The target is a stress-response A/B barrel domain-containing protein from Microbacterium, possibly just one domain of it.

Target sequence: MVLFRVRDDVGAASIAAAVTTLHDLGRHVGVVSWAVERSLDERKGVIIAQDGTFADAEAFREWRSSDAHREAADQMARISDWWVADWEQPAT

Starting minibinder sequence: SSSSKLTRRYRLAAGRAREDKNGNFIKEEVEIDLTRDKDGNIVSFEYRGFEDNPEEARKMAREMMEIFFGQ

Here is the predicted structure of the unmutated complex.
């Protein structure tokens, strides 16, 4: 899970492009669920929440090491600060 | 480090980009790997990007666990 706080000088077109890029990241074969949402609370600026679930740790590793992920991470770094919380469930 | 089949692993990170004095974008990210037992105790803790500052790394981990998991 990632929270992106978009910097105040970033325009609406850049925010829309970022949301599109983050949605496209969810098309990876190992993705089980994928959400990209703008926070309703904007007291600290525009916040984009991205939450994904992967079939297993290998699917997550492949996704995270992909060129698409690297390019998206670079795009988001240009416009935001971010906080990541990823966690692992015991085998189900 | 003891037998803890009831533990959960977390990876936490925080990042930003900054400009150096030459106008180059530099990404800065700090990372924390932790494991909690069923009672919420941290039973393993590793960090990167907090050079010689384990207390700041633990403080950040606690704040992020509260934000993301309501603790």
């Amino acid at each position: 899970m990632v929270l992106f706080r978009v910097r105040d000088d970033v325009g609406a077109a850049s925010i829309a492009a970022a949301v599109t890029t983050l949605h496209d990241l969810g098309r990876h074969v190992g993705v089980v669920s994928w959400a990209v949402e703008r926070s309703l609370d904007e007291r600290k600026g525009v916040i984009i929440a991205q939450d994904g679930t992967f079939a297993d740790a290998e699917a997550f590793r492949e996704w995270r090491s992909s060129d698409a992920h690297r390019e998206a991470a670079d795009q988001m770094a240009r416009i935001s600060d971010w906080w990541v919380a990823d966690w692992e469930q015991p085998a189900t | 480090s003891s037998s803890s089949k009831l533990t959960r692993r977390y990876r936490l990170a925080a990042g930003r980009a900054r400009e150096d004095k030459n106008g180059n974008f530099i990404k800065e990210e700090v990372e924390i790997d932790l494991t909690r037992d069923k009672d919420g105790n941290i039973v393993s803790f590793e960090y990167r990007g907090f050079e010689d500052n384990p207390e700041e790394a633990r403080k950040m981990a606690r704040e992020m666990m509260e934000i993301f998991f309501g603790q």

All structures and effects here come from structure prediction, and no binding has been measured.

The first candidate carries M64Q, in the binder's helix, where the methionine rests against target W83. The predicted effect is negative, so the starting design remains the parent, the best design so far and the base for further mutations. Glutamine still reaches W83, but binder F68 and F69 lose contact with target A85. A polar amide probably suits this hydrophobic neighborhood less well.

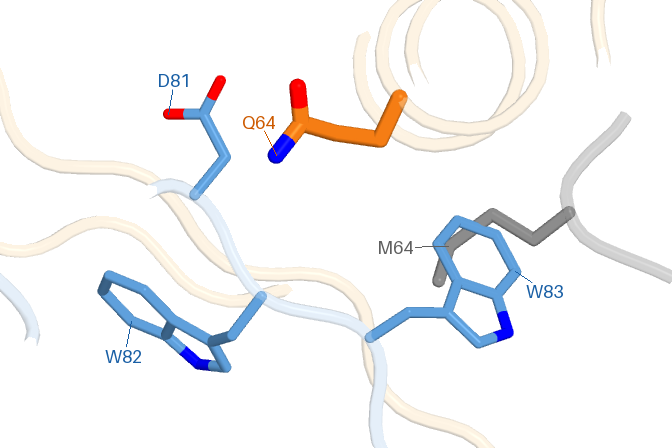
M64Q near target D81, W82 and W83, with the old binder laid onto the new pose (old side chain gray, new orange, target blue). Here and below, any dashes link polar atoms that lie close in one sampled model; only those that persist from model to model count as bonds in the text.

A17Y replaces a small residue in the binder's first strand that touches A77 on a target helix. The predicted effect is strongly negative. Tyrosine also touches A77, while the salt bridge from binder K27 to target D74 disappears. The ring may be hard to accommodate in this parent, though the contacts alone do not explain so large a drop.

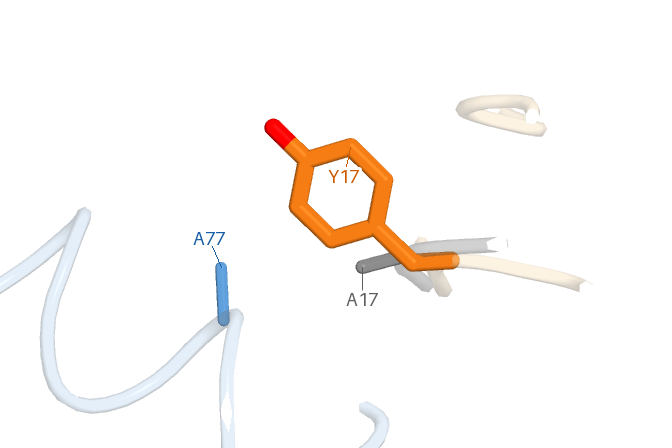
A17Y beside target A77.

In the binder's second strand, E29 hydrogen-bonds to target W82. Mutating it to glutamine, E29Q, has a negative predicted effect. The hydrogen bond survives, but binder R9 loses its salt bridge to target E88, and binder F69 leaves target A85 and W87. Removing the charge may subtly alter how the binder sits.

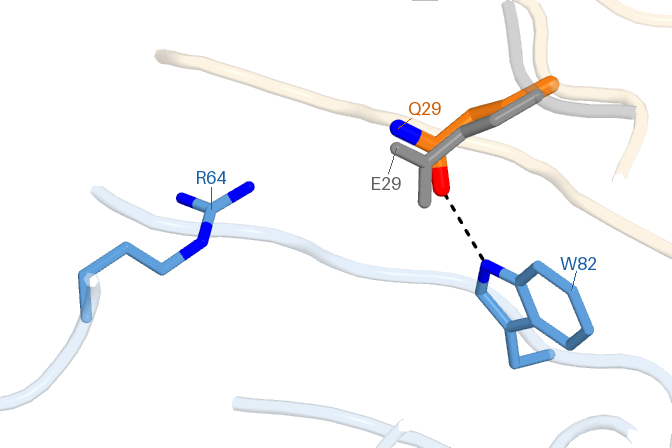
E29Q with target R64 and W82.

Next comes A13M. This first-strand alanine lies against target V84 and forms a backbone hydrogen bond with it, as paired β-strands do. The prediction is negative. Methionine keeps both interactions, yet binder F69 slips off target A85 and W87. The longer side chain finds no new partner and may disturb the fit.

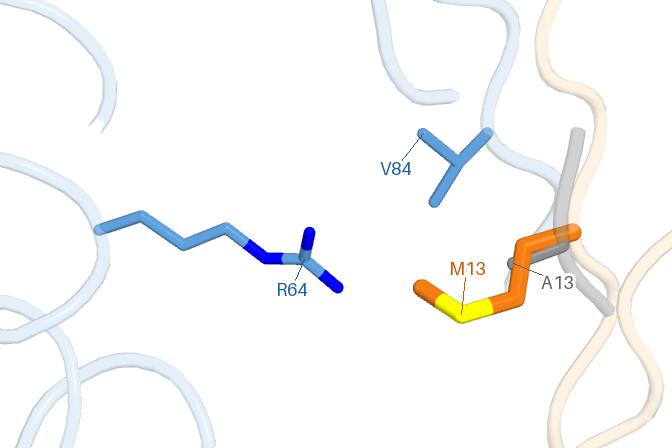
A13M with target R64 and V84.

One candidate combines R11M, L12M and F68H. Binder R11 makes a backbone bond to target D86 and sits near the like-charged target R64. Binder L12 touches target A85, and the helix residue F68 covers target M1, L3, W83, V84 and A85. Together the mutations have a large negative predicted effect, and the binder cannot be placed reliably. Putting polar histidine on that broad hydrophobic patch is a plausible cause, but it is not tested alone.

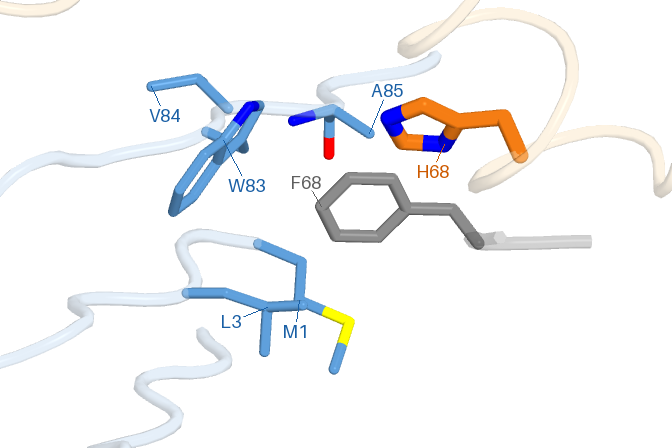
F68H, laid onto the parent's pose, with target M1, L3, W83, V84 and A85.

Another combines R11L, K27L and E28I. Besides R11, this replaces second-strand K27, which pairs with target D74 and touches target A77, and its neighbor E28, which has no lasting target contact. The predicted effect is negative. Binder L11 keeps the backbone bond and removes the like-charge pairing, but L27 cannot form a salt bridge, and binder E29 loses its hydrogen bond to target W82. Those losses may outweigh any relief from repulsion.

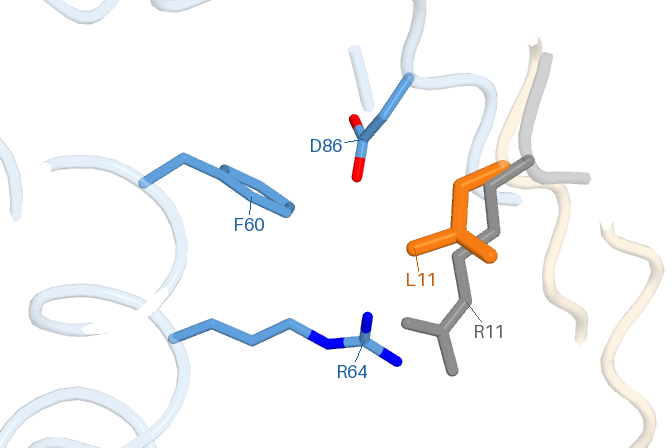
R11L with target F60, R64 and D86.

A13T returns to the alanine paired with target V84. Here the predicted effect is negative. Threonine preserves the local contacts, but the backbone bond between binder R9 and target E88 is lost. Although threonine generally favors strands, both larger residues tried here fare worse than alanine, suggesting that space is limited.

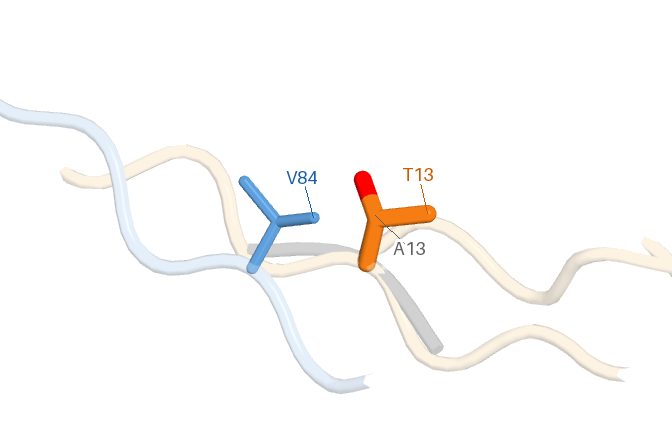
A13T beside target V84.

K27R, E31R and F69H arrive together. Binder K27 contacts target D74 and A77, second-strand E31 has no regular partner, and F69 in the helix lies against target A85 and W87. The set is predicted to be strongly negative. Arginine 27 keeps the salt bridge but leaves A77, R31 finds no partner, and H69 loses its hold on the target. Lost hydrophobic contact or the added positive charge could be responsible, and this candidate cannot separate them.

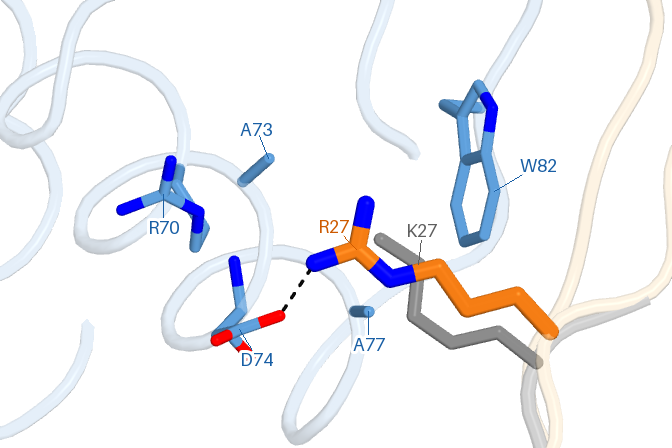
K27R with target R70, A73, D74, A77 and W82.

Y10M changes a first-strand tyrosine that leans on target W87. The predicted effect is neutral, and the parent stays. Methionine maintains the W87 contact while the pose shifts: binder I67 and F68 reach target R5, and F68 leaves target M1 and A85. A long, flexible side chain can apparently stand in for the ring.

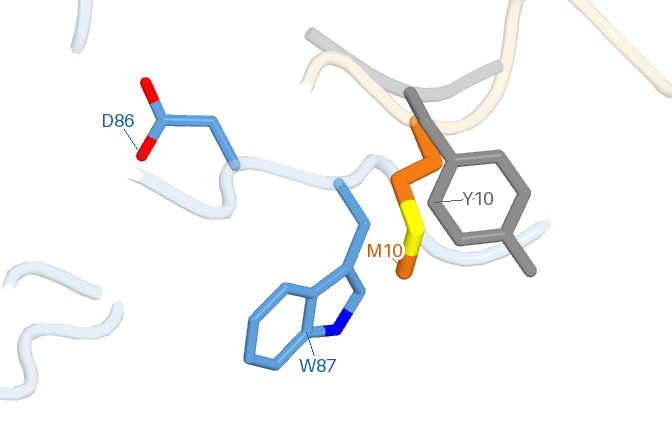
Y10M with target D86 and W87.

M64I revisits the helix methionine that touches target W83. The predicted effect is positive, and this candidate becomes the parent. Isoleucine itself only grazes W83, but binder E63 and I67 now contact that tryptophan, with E63 adding a hydrogen bond. Binder F69 gives up target A85 and W87. The shorter, branched hydrophobic residue may let the helix settle more favorably around W83.

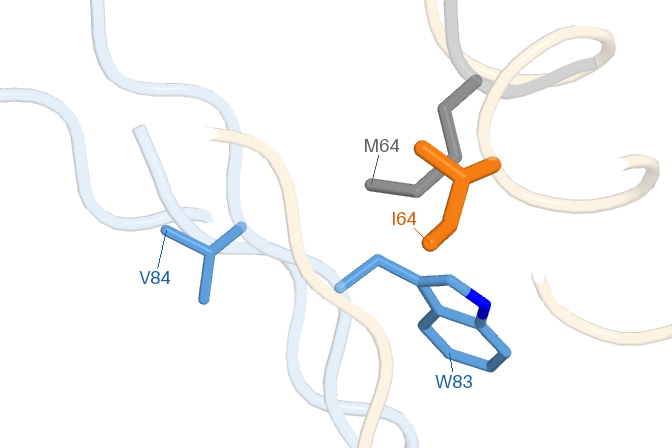
M64I with target W83 and V84.

On the new parent, Y10V replaces the tyrosine against target W87. Its predicted effect is negative. Valine only brushes target D86 and W87, and both the binder R9 salt bridge and the binder E63 hydrogen bond disappear. Since methionine was tolerated earlier, reach probably matters more here than aromaticity.

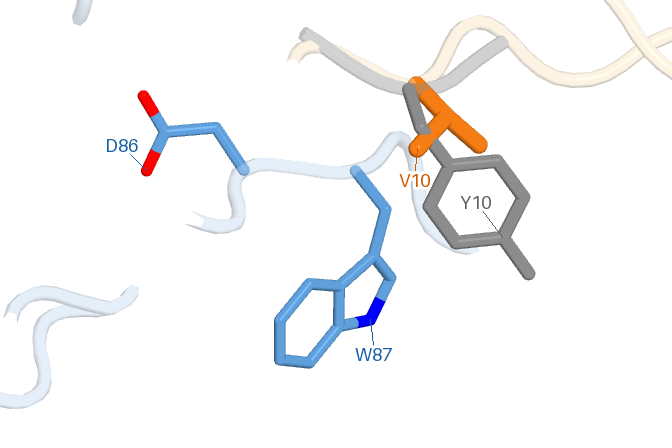
Y10V with target D86 and W87.

L12M, now on its own, changes the first-strand leucine touching target A85. The prediction is essentially unchanged, and the mutation is not kept. Methionine makes the same contact, as expected of a similarly sized hydrophobic residue. This points toward R11M or F68H in the earlier triple mutant, although the parent differs.

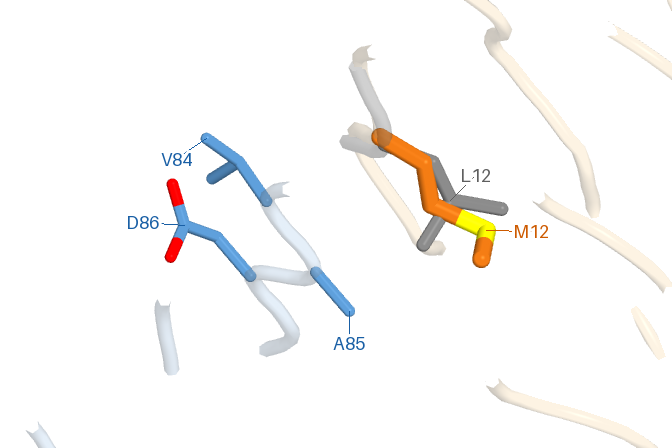
L12M with target V84, A85 and D86.

I67T alters a helix residue that now presses against target W83. A large negative effect is predicted. Threonine makes no lasting target contact, and binder E63 also lets go of W83. Both side chains are β-branched, so the likely problem is threonine's smaller size and polar hydroxyl.

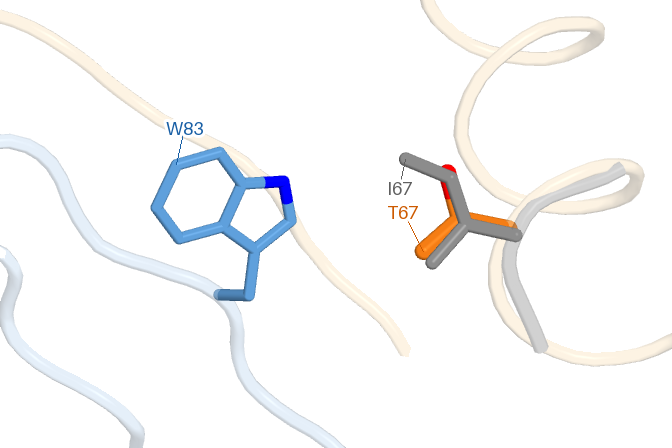
I67T near target W83, with the old binder laid onto the new pose.

R11P changes the residue whose backbone hydrogen-bonds to target D86. The predicted effect is strongly negative. No dependable placement of the binder emerges. Proline lacks an amide hydrogen and restricts the backbone, so it probably breaks the strand pairing that leucine preserved at this position.

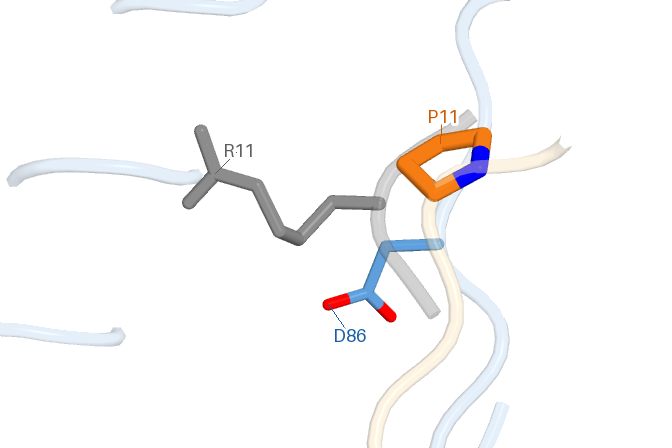
R11P beside target D86.

A14P lies further along that strand, where alanine touches target W83. This mutation is also strongly negative in the prediction. Proline only skims target W82, W83 and V84, and binder I67 and F68 both lose W83. A distorted strand may keep the helix from closing over the tryptophan.

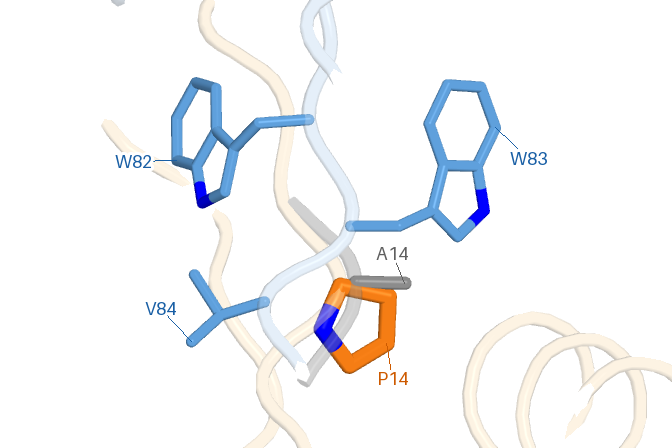
A14P with target W82, W83 and V84.

The next candidate joins R8I, A17Y and F45Y. In the first strand, R8 touches target P90 and A17 touches target A77, while third-strand F45 has no persistent target contact. The predicted effect is positive, and all three pass into the new parent. Binder I8 now lies against target W87, Y17 keeps A77, and Y45 remains without a partner.

Isoleucine against tryptophan is an appealing explanation, but no single mutation can take the credit. A17Y was strongly unfavorable alone in the starting design, and the salt bridge from binder K27 to target D74 is lost both times. The tyrosine's effect may depend on its background, or the other mutations may offset its cost.

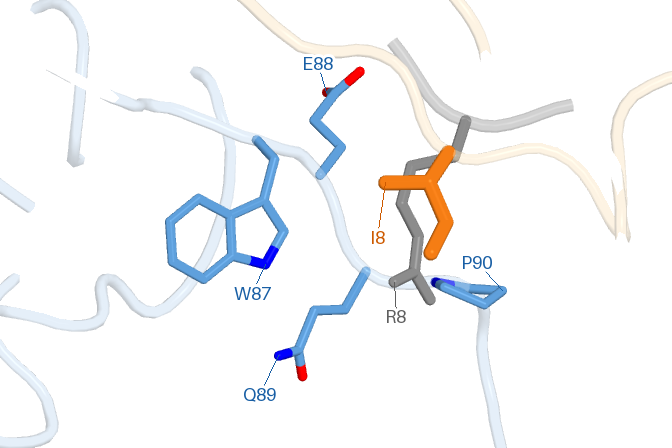
R8I with target W87, E88, Q89 and P90.

R9K replaces a first-strand arginine that holds target E88 through both a backbone bond and a salt bridge. The predicted effect is neutral, leaving the parent in place. Lysine keeps the backbone bond but loses the salt bridge, suggesting that the charge pair contributes little.

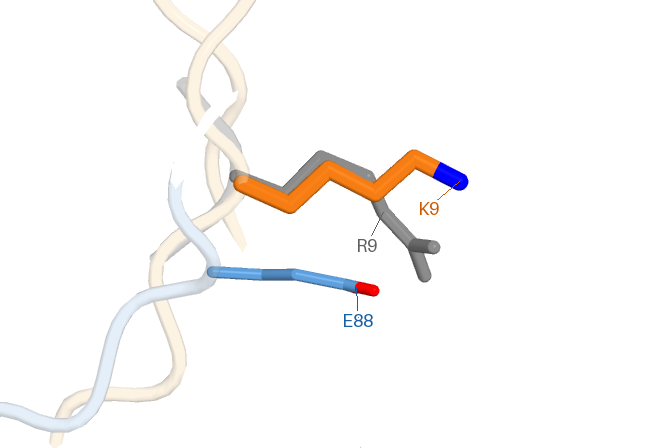
R9K beside target E88.

I67A shortens the helix isoleucine that meets target W83. For this candidate the predicted effect is strongly negative. Alanine falls out of contact, and binder F68 loses target W83 and V84. Alanine is nonpolar and favors helices, so this result and I67T together suggest that hydrophobic bulk is what matters.

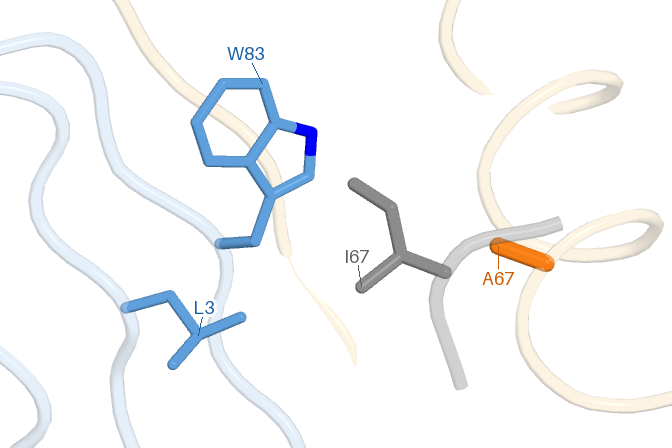
I67A with target L3 and W83.

I64K changes the helix isoleucine that lightly touches target W83. The prediction shows a large negative effect, with no trustworthy pose for the complex. Charge is probably poorly tolerated among these hydrophobic side chains. That fits the whole series at this position, where isoleucine does best and both polar replacements are unfavorable.

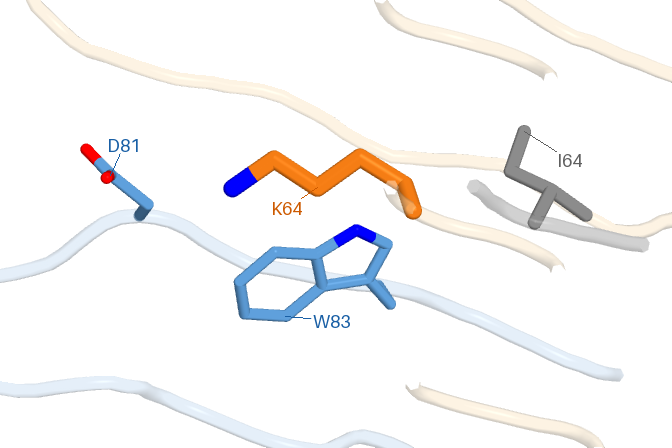
I64K, laid onto the parent's pose, with target D81 and W83.

The best design overall carries R8I, A17Y, F45Y and M64I. It is predicted to be far better than the start, and its interface is modelled with confidence.

Final sequence: SSSSKLTIRYRLAAGRYREDKNGNFIKEEVEIDLTRDKDGNIVSYEYRGFEDNPEEARKMAREIMEIFFGQ

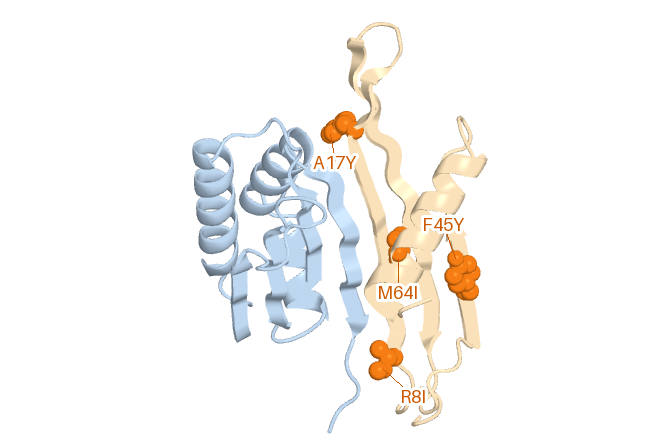
The final complex, with the target pale blue, the binder pale orange and side chains that differ from the start as orange spheres.

The predictions favor a binder that pairs a strand with target residues 81 to 88. Backbone hydrogen bonds run from binder positions 9, 11, 13 and 15 to target E88, D86, V84 and W82. Along this strand, they favor small alanine at 13, leucine or methionine at 12, and a side chain at 10 long enough to reach target W87. The best design also sets binder I8 against W87 and Y17 against target A77, though neither is shown to help alone.

The other main element is hydrophobic contact around target W83, V84 and A85, supplied by bulky binder I67 and F68, with isoleucine favored nearby at 64. Salt bridges to target D74 and E88 appear dispensable. The predictions argue against proline in the pairing strand, extra bulk at 13, a short side chain at 10, removing the charge at 29, polar or charged residues at 64, and small residues at 67.